The target is the ATPase component of a bacterial ABC-type transport system involved in Fe-S cluster assembly.

Target sequence: MLELINVSVTLDGNDGKVEVLKDISLSLEDKKIYVMTGPNGGGKTSLAKAIMGIYQASAGKILLDGMDITHMGIDERARLGIGYAFQQPPRFKGLTVRDMLRLAAGPGNPINECELLYDVGLCAQDYLDREMNASLSGGEIKRIEIASILARRLKFVVFDEPEAGIDLWSFQRLTETFEKLHDKYDTTIVIISHQERILRLASQVIMVENGSISEITSHEKIFGEIGRIDSECMCRRSCTREGRANVECHR

Starting minibinder, 94 residues: SALAELGALAKKLYLVVGQLLVKVQKNKGLSDAEKEKASQALMVLFAEVALADEKLVDAKITAETGDLLQRIAKSKDDGEQDRLLGQVEEVLKQ

Here is the predicted structure of the unmutated complex.
Amino acid sequence: MLELINVSVTLDGNDGKVEVLKDISLSLEDKKIYVMTGPNGGGKTSLAKAIMGIYQASAGKILLDGMDITHMGIDERARLGIGYAFQQPPRFKGLTVRDMLRLAAGPGNPINECELLYDVGLCAQDYLDREMNASLSGGEIKRIEIASILARRLKFVVFDEPEAGIDLWSFQRLTETFEKLHDKYDTTIVIISHQERILRLASQVIMVENGSISEITSHEKIFGEIGRIDSECMCRRSCTREGRANVECHR
Amino acid sequence: SALAELGALAKKLYLVVGQLLVKVQKNKGLSDAEKEKASQALMVLFAEVALADEKLVDAKITAETGDLLQRIAKSKDDGEQDRLLGQVEEVLKQ
Repeated sequence: MLELINVSVTLDGNDGKVEVLKDISLSLEDKKIYVMTGPNGGGKTSLAKAIMGIYQASAGKILLDGMDITHMGIDERARLGIGYAFQQPPRFKGLTVRDMLRLAAGPGNPINECELLYDVGLCAQDYLDREMNASLSGGEIKRIEIASILARRLKFVVFDEPEAGIDLWSFQRLTETFEKLHDKYDTTIVIISHQERILRLASQVIMVENGSISEITSHEKIFGEIGRIDSECMCRRSCTREGRANVECHR
Repeated sequence: SALAELGALAKKLYLVVGQLLVKVQKNKGLSDAEKEKASQALMVLFAEVALADEKLVDAKITAETGDLLQRIAKSKDDGEQDRLLGQVEEVLKQ
């Protein structure tokens, strides 16, 4: 179980320090799928970076199974089985898909490269010896990144907008892969996304706004609320905040 | 051996990360925010794949490489970036 207890993160900005996370408390149970959603710039990626140790907590504690990891670096957290999948994974000229899967698995952890690629919808004969270069599409690179994550057998993984830059057909395969990663590998998964099909995978949806958690709810409740909002006119709720941007609604 | 082969692949990854960091820092078409985002992604990947398994590469080599890569990621001087990448290459030959 991953726990954040009153976690704040302050970064140095041009005009002094900026508090990007404000008093975050969150409990993520083992072997579940969570989705973080909310407005862009609301703190979703900052929260993922705090869990990974990219951002150091300026206040509070982060616990993994009761162990205080608050001040551990990225490497120490990776050894504990915490991983991160980027929105846009980098390409590695001179390395093959096979090389990347072998590195991900490490010594002493035998893997079936064919099965890993099959699990992400890629033919091993076509891809294992392919170079990790610009000839691979964004959807292909994303699937190979996920295959590398499967090879690591992580306890906990964050996916940062994994659907970005892939087509609709690849998107359906992506959601099936998340279910497989969850069911076959017993991994706790946090997905940063706005996509309805991804939200439907979640045990709980975590709304992150203005550096804080505004709501933790089920996907069923969110879709019920979205249905009511469509019938009640969205602008009624947004018109009470600020003058200009929320007044453009015509119902 | 299998371990020595994986160790050589890990060092190849380390060098490629260093080369990509230099390309990011020298790219005049990227804002400082874009450079920081790209560099952080590369440093996380270094840490996740390379640093998580201390058996692949000697811990001293990995630590020296990580320090040099982080210094490249923070450097704004093209000459310094090239010198640091050269030092990465020398550390990885050990």

The site spans target helices, strands and loops. Its nonpolar residues, including F86, P90, F92, L95 and L103, lie among charged ones such as K49, R79 and R152. The binder meets them with helices 1 and 2. All structures and outcomes here are computed, not measured. Each variant is built on and compared with the baseline, the best design so far.

Does binding survive K23Y intact?

Result: No, predicted binding weakens sharply. Binder K23, in helix 1, has no stable contact with the target, and the swap replaces a flexible positive side chain with a bulky aromatic one. The variant cannot be placed reliably on the target, so contacts do not explain the loss.

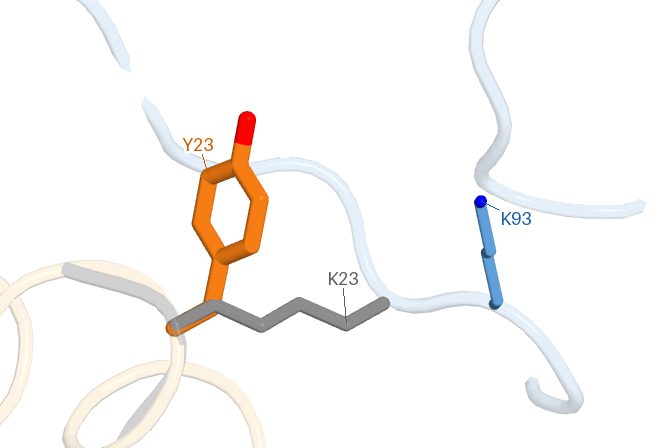
K23Y laid onto the earlier pose near target K93, with the old side chain gray, the new one orange and the target's residues blue. These views use one predicted model apiece and draw its polar contacts as dashes; a bond that most other predictions lack is treated as absent in the text.

Does A47M/L56M make the binder–target association less stable?

Result: Yes, the modelled association becomes less stable. In helix 2, binder A47 rests against target I74, and binder L56 against target P107. Methionine keeps both positions nonpolar, so shape may be the problem, but the new pose is uncertain and neither swap can be singled out.

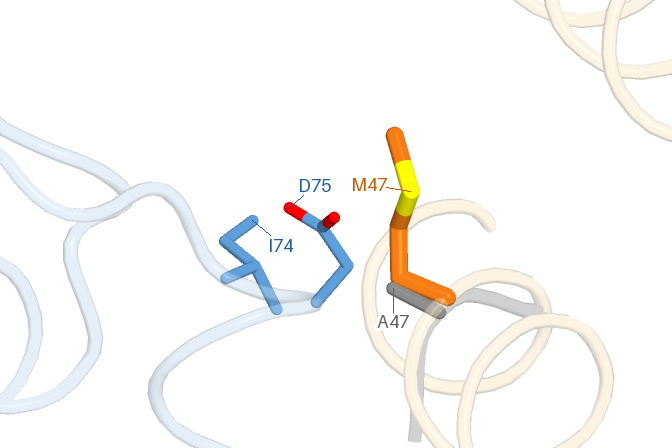
A47M beside target I74 and D75.

Is it true that L9K/A41W would leave binding to the target unaffected?

Result: No, binding is predicted to drop steeply. Binder L9 lies against target D99 and L103, while binder A41 meets target F86. Lysine puts charge beside a nonpolar residue, and tryptophan needs far more room than alanine. Either could hurt, though there is no dependable pose to check.

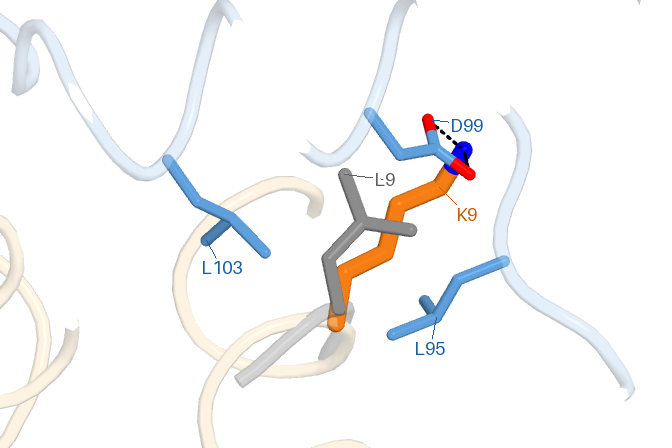
L9K with target L95, D99 and L103.

With K12E/L13F, is binding to the target tightened or loosened?

Result: Greatly loosened, by the look of the prediction. Binder K12 hydrogen-bonds to the backbone of target G94 and leans on L95, while binder L13 touches target F92, L95 and L103. Glutamate reverses lysine's charge and cannot donate that bond, and phenylalanine adds bulk. With the complex unresolved, this variant alone cannot separate their effects.

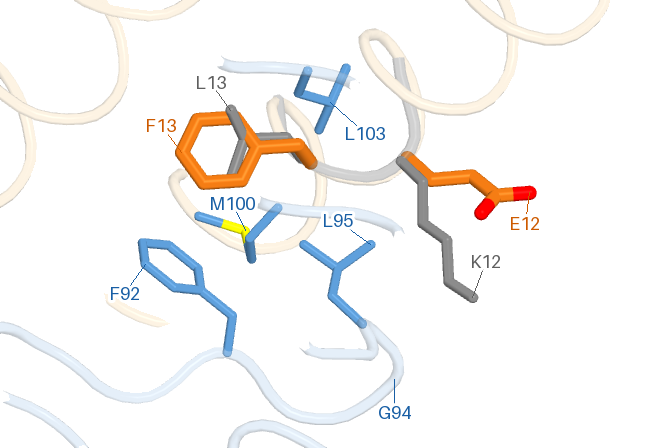
K12E/L13F laid onto the earlier pose, with target F92, G94, L95, M100 and L103.

Is the A47F/D53V variant worse at binding the target than the baseline?

Result: Yes, it is predicted to be far worse. Binder A47 and D53 contact target I74 and P107 respectively, and no trustworthy pose emerges after the swaps. Both variants that enlarge residue 47 lose ground, which suggests limited room there, although each carries a second swap.

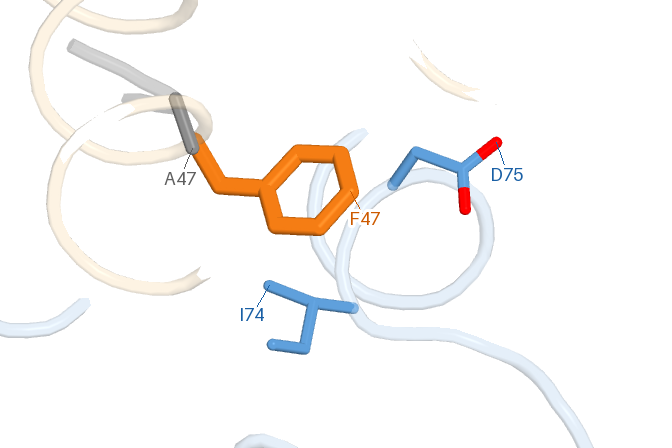
A47F beside target I74 and D75.

Does binding survive K12L/D53F intact?

Result: No, computed binding weakens greatly. Leucine cannot make the hydrogen bond from binder K12 to target G94, and phenylalanine replaces a small acid beside target P107 with a large ring. The variant's placement is uncertain, so either the missing donor or crowding might be responsible. The starting design is still the baseline.

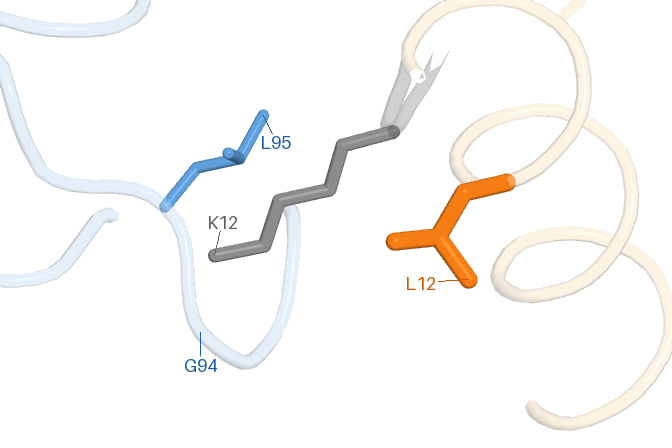
K12L next to target G94 and L95.

Does L45S make the binder–target association less stable?

Result: No, the predicted association becomes far more stable. Residue 45, in binder helix 2, touches target F92 as either leucine or serine. The gains come elsewhere: binder V17 reaches target F92, binder A41 meets target P90, and the backbone of binder A52 hydrogen-bonds to target R79. The smaller side chain plausibly lets both helices settle better against the site. L45S enters the baseline.

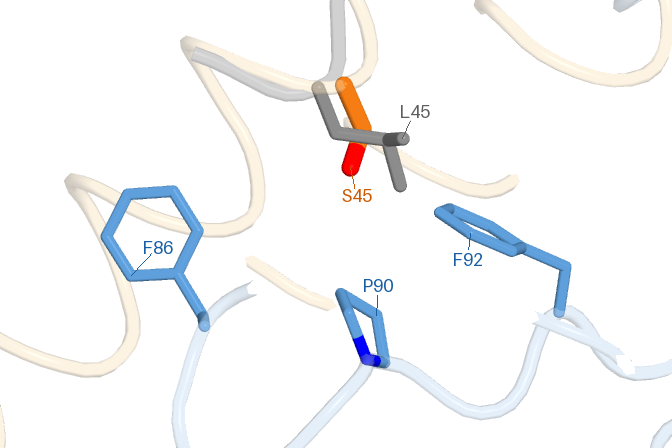
L45S with target F86, P90 and F92.

Is it true that L13F/K37E would leave binding to the target unaffected?

Result: No, binding is expected to rise. Binder F13 keeps leucine's contacts with target F92, L95 and L103 and adds M100. In helix 2, residue 37 trades a hydrogen bond to target Q87 for a salt bridge with K49, though it now sits near the target's like-charged D160. Binder Q40 also gains target F86, while binder K12 packs less against target G94 and binder A52 loses its hydrogen bond.

Fuller nonpolar packing and the charge pair may both help, and both swaps are carried forward. This casts suspicion on K12E in the earlier pairing with L13F, although that baseline differed.

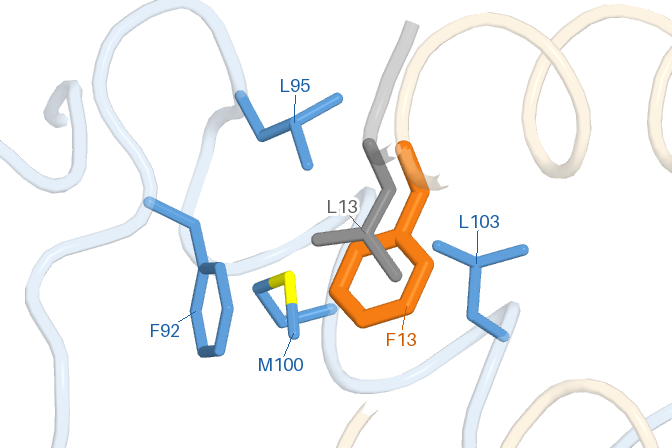
L13F among target F92, L95, M100 and L103.

With L3D/D53N, is binding to the target tightened or loosened?

Result: Tightened, according to the prediction. Binder D53 has no persistent contact in this baseline, whereas N53 hydrogen-bonds to the backbone of target L103. Its amide offers a donor that aspartate lacks. Binder D3 only grazes target P107, where leucine rested, and packing fades between binder V17 and S45 and target F92, and between binder A47 and target I74. The new bond may outweigh these losses, but it is not tested alone. Both swaps join the baseline.

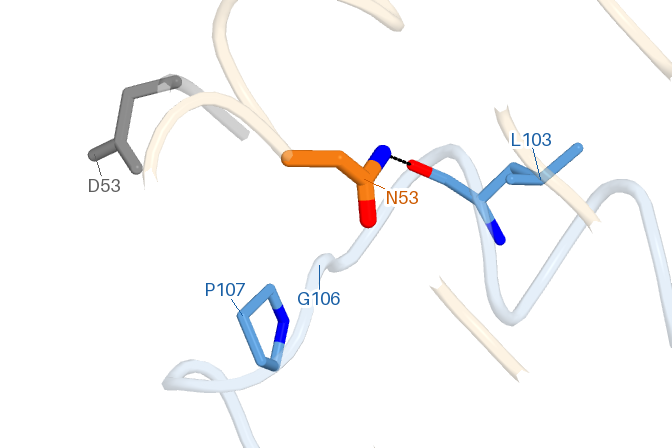
D53N with target L103, G106 and P107, the old binder laid onto the new pose.

Is the L20Q variant worse at binding the target than the baseline?

Result: No, it is predicted to be about equivalent. Binder L20, in helix 1, lies against target F92, while the polar glutamine merely brushes R91 and K93. Binder V16 gains contact with target L95, perhaps compensating. The swap is not kept.

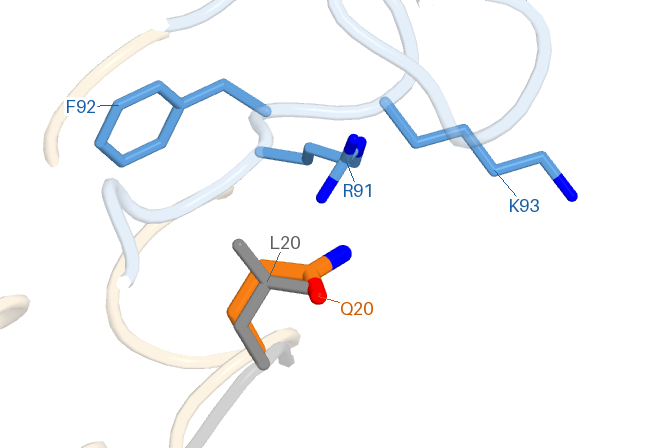
L20Q near target R91, F92 and K93.

Does binding survive L20Q/S45A intact?

Result: Yes, modelled binding is essentially intact. Binder Q20 and V16 behave as in the previous variant. Binder S45 only skims target P90 and F92, and alanine likewise skims F92. This suggests that position 45 benefits from being small more than from serine's hydroxyl. The baseline stands.

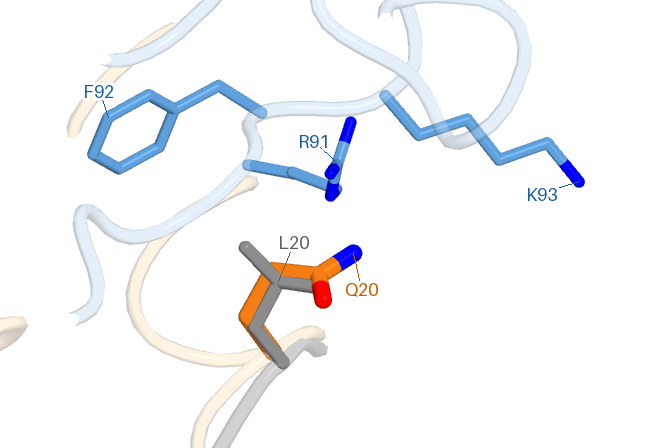
L20Q in the double variant, with target R91, F92 and K93.

Does L51V make the binder–target association less stable?

Result: No, computed stability is about the same. In helix 2, the shorter valine keeps leucine's contacts with target A78 and R79 and adds D75, while binder S45 regains target F92. Either nonpolar side chain seems adequate, and extra contacts need not bring an advantage. L51 stays.

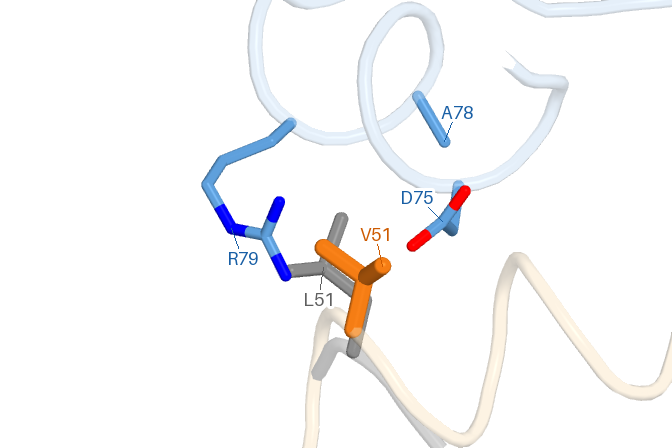
L51V against target D75, A78 and R79.

Is it true that L20E would leave binding to the target unaffected?

Result: Yes, essentially unaffected in the prediction. Glutamate gives up leucine's contact with target F92, and binder V16 again picks up target L95. An acid might seem suited to the target's positive R91 and K93, but it hardly reaches them and forms no salt bridge. The baseline keeps L20.

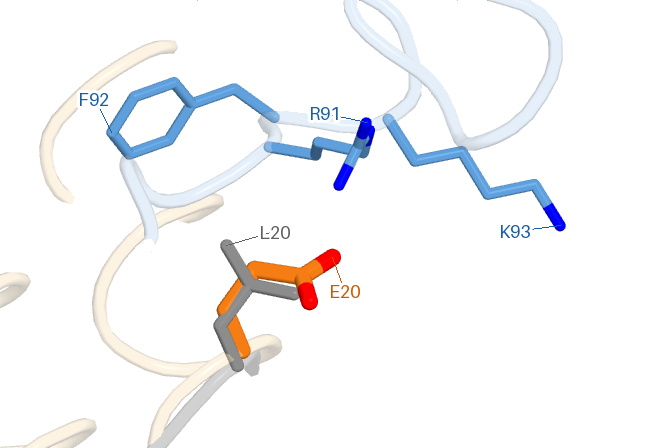
L20E near target R91, F92 and K93.

With V16I/K23E, is binding to the target tightened or loosened?

Result: Seemingly neither, as modelled. In helix 1, I16 retains valine's contact with target F92 and extends to L95. Binder E23 forms a salt bridge with target K93 where lysine had no lasting partner, and binder S45 regains target F92. These contacts do not explain the flat outcome, though salt bridges often only repay the cost of shedding water. Neither swap is kept.

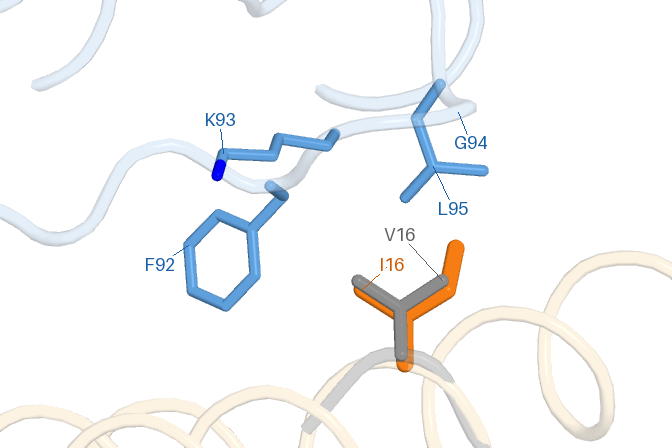
V16I with target F92, K93, G94 and L95.

Is the V16W variant worse at binding the target than the baseline?

Result: Yes, its predicted binding is worse. Binder V16 sits against target F92, whereas tryptophan lies along K93, G94 and L95 instead. Binder K12, F13 and A41 lose their respective contacts with target L95, M100 and P90. The large ring probably disturbs the seating of both helices, and valine stays.

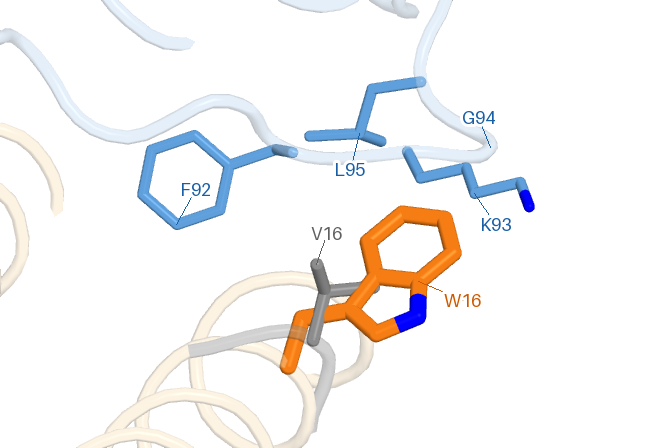
V16W with target F92, K93, G94 and L95.

Does binding survive L20F/E37A intact?

Result: No, it is predicted to weaken. Binder F20 keeps target F92 and adds R91. Binder A37, however, loses glutamate's salt bridge with target K49 and its packing against F86, although the nearness of like charges at target D160 goes too. Since position 20 tolerates other swaps, E37A is the likelier cause, but it is not isolated. Neither swap is kept.

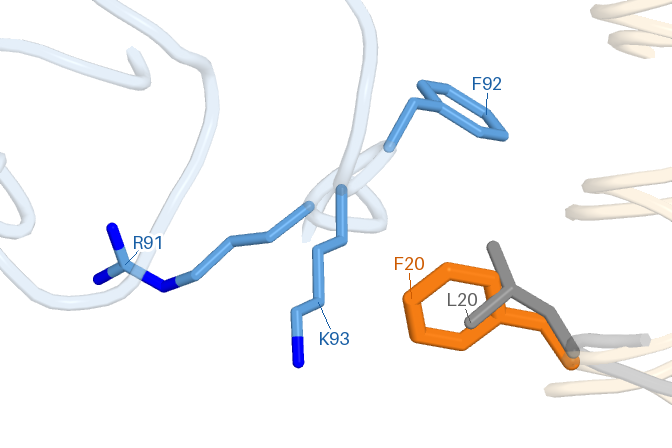
L20F near target R91, F92 and K93.

The best design overall carries L3D/L13F/K37E/L45S/D53N. It is predicted to bind far better than the start, with a confidently modelled interface.

Final sequence: SADAELGALAKKFYLVVGQLLVKVQKNKGLSDAEKEEASQALMVSFAEVALANEKLVDAKITAETGDLLQRIAKSKDDGEQDRLLGQVEEVLKQ

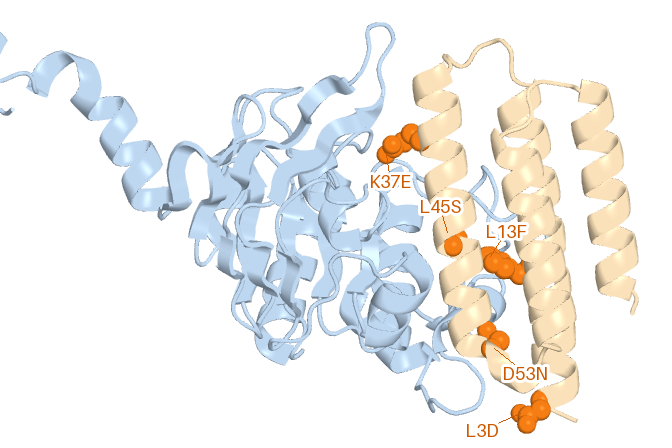
The whole final complex, with the target pale blue, the binder pale orange and side chains that differ from the start as orange spheres.

What does this target want from a binder? On helix 1, the predictions favor a nonpolar face of L6, L9, F13 and V16, covering target F92, L95, M100, L103 and P107, with binder K12 donating a hydrogen bond to the backbone of target G94. Binder position 16 suits a modest branched side chain, while position 20 accepts leucine, glutamine or glutamate.

On helix 2, the clearest preference is for a small residue at 45, either serine or alanine. Around it, nonpolar A41, L42 and V44 cover target F86, P90 and their neighbors, and binder position 51 takes leucine or valine. The favored design also pairs binder E37, E48 and E54 with target K49, R152 and R79 respectively, and offers the amide of binder N53 to the backbone of target L103.

The predictions disfavor leucine at binder position 45, tryptophan at 16 and tyrosine at 23. Less certainly, because the swaps came in pairs, they argue against enlarging A41 or A47, placing charge at 9, putting valine or phenylalanine at 53, and giving up K12 or E37.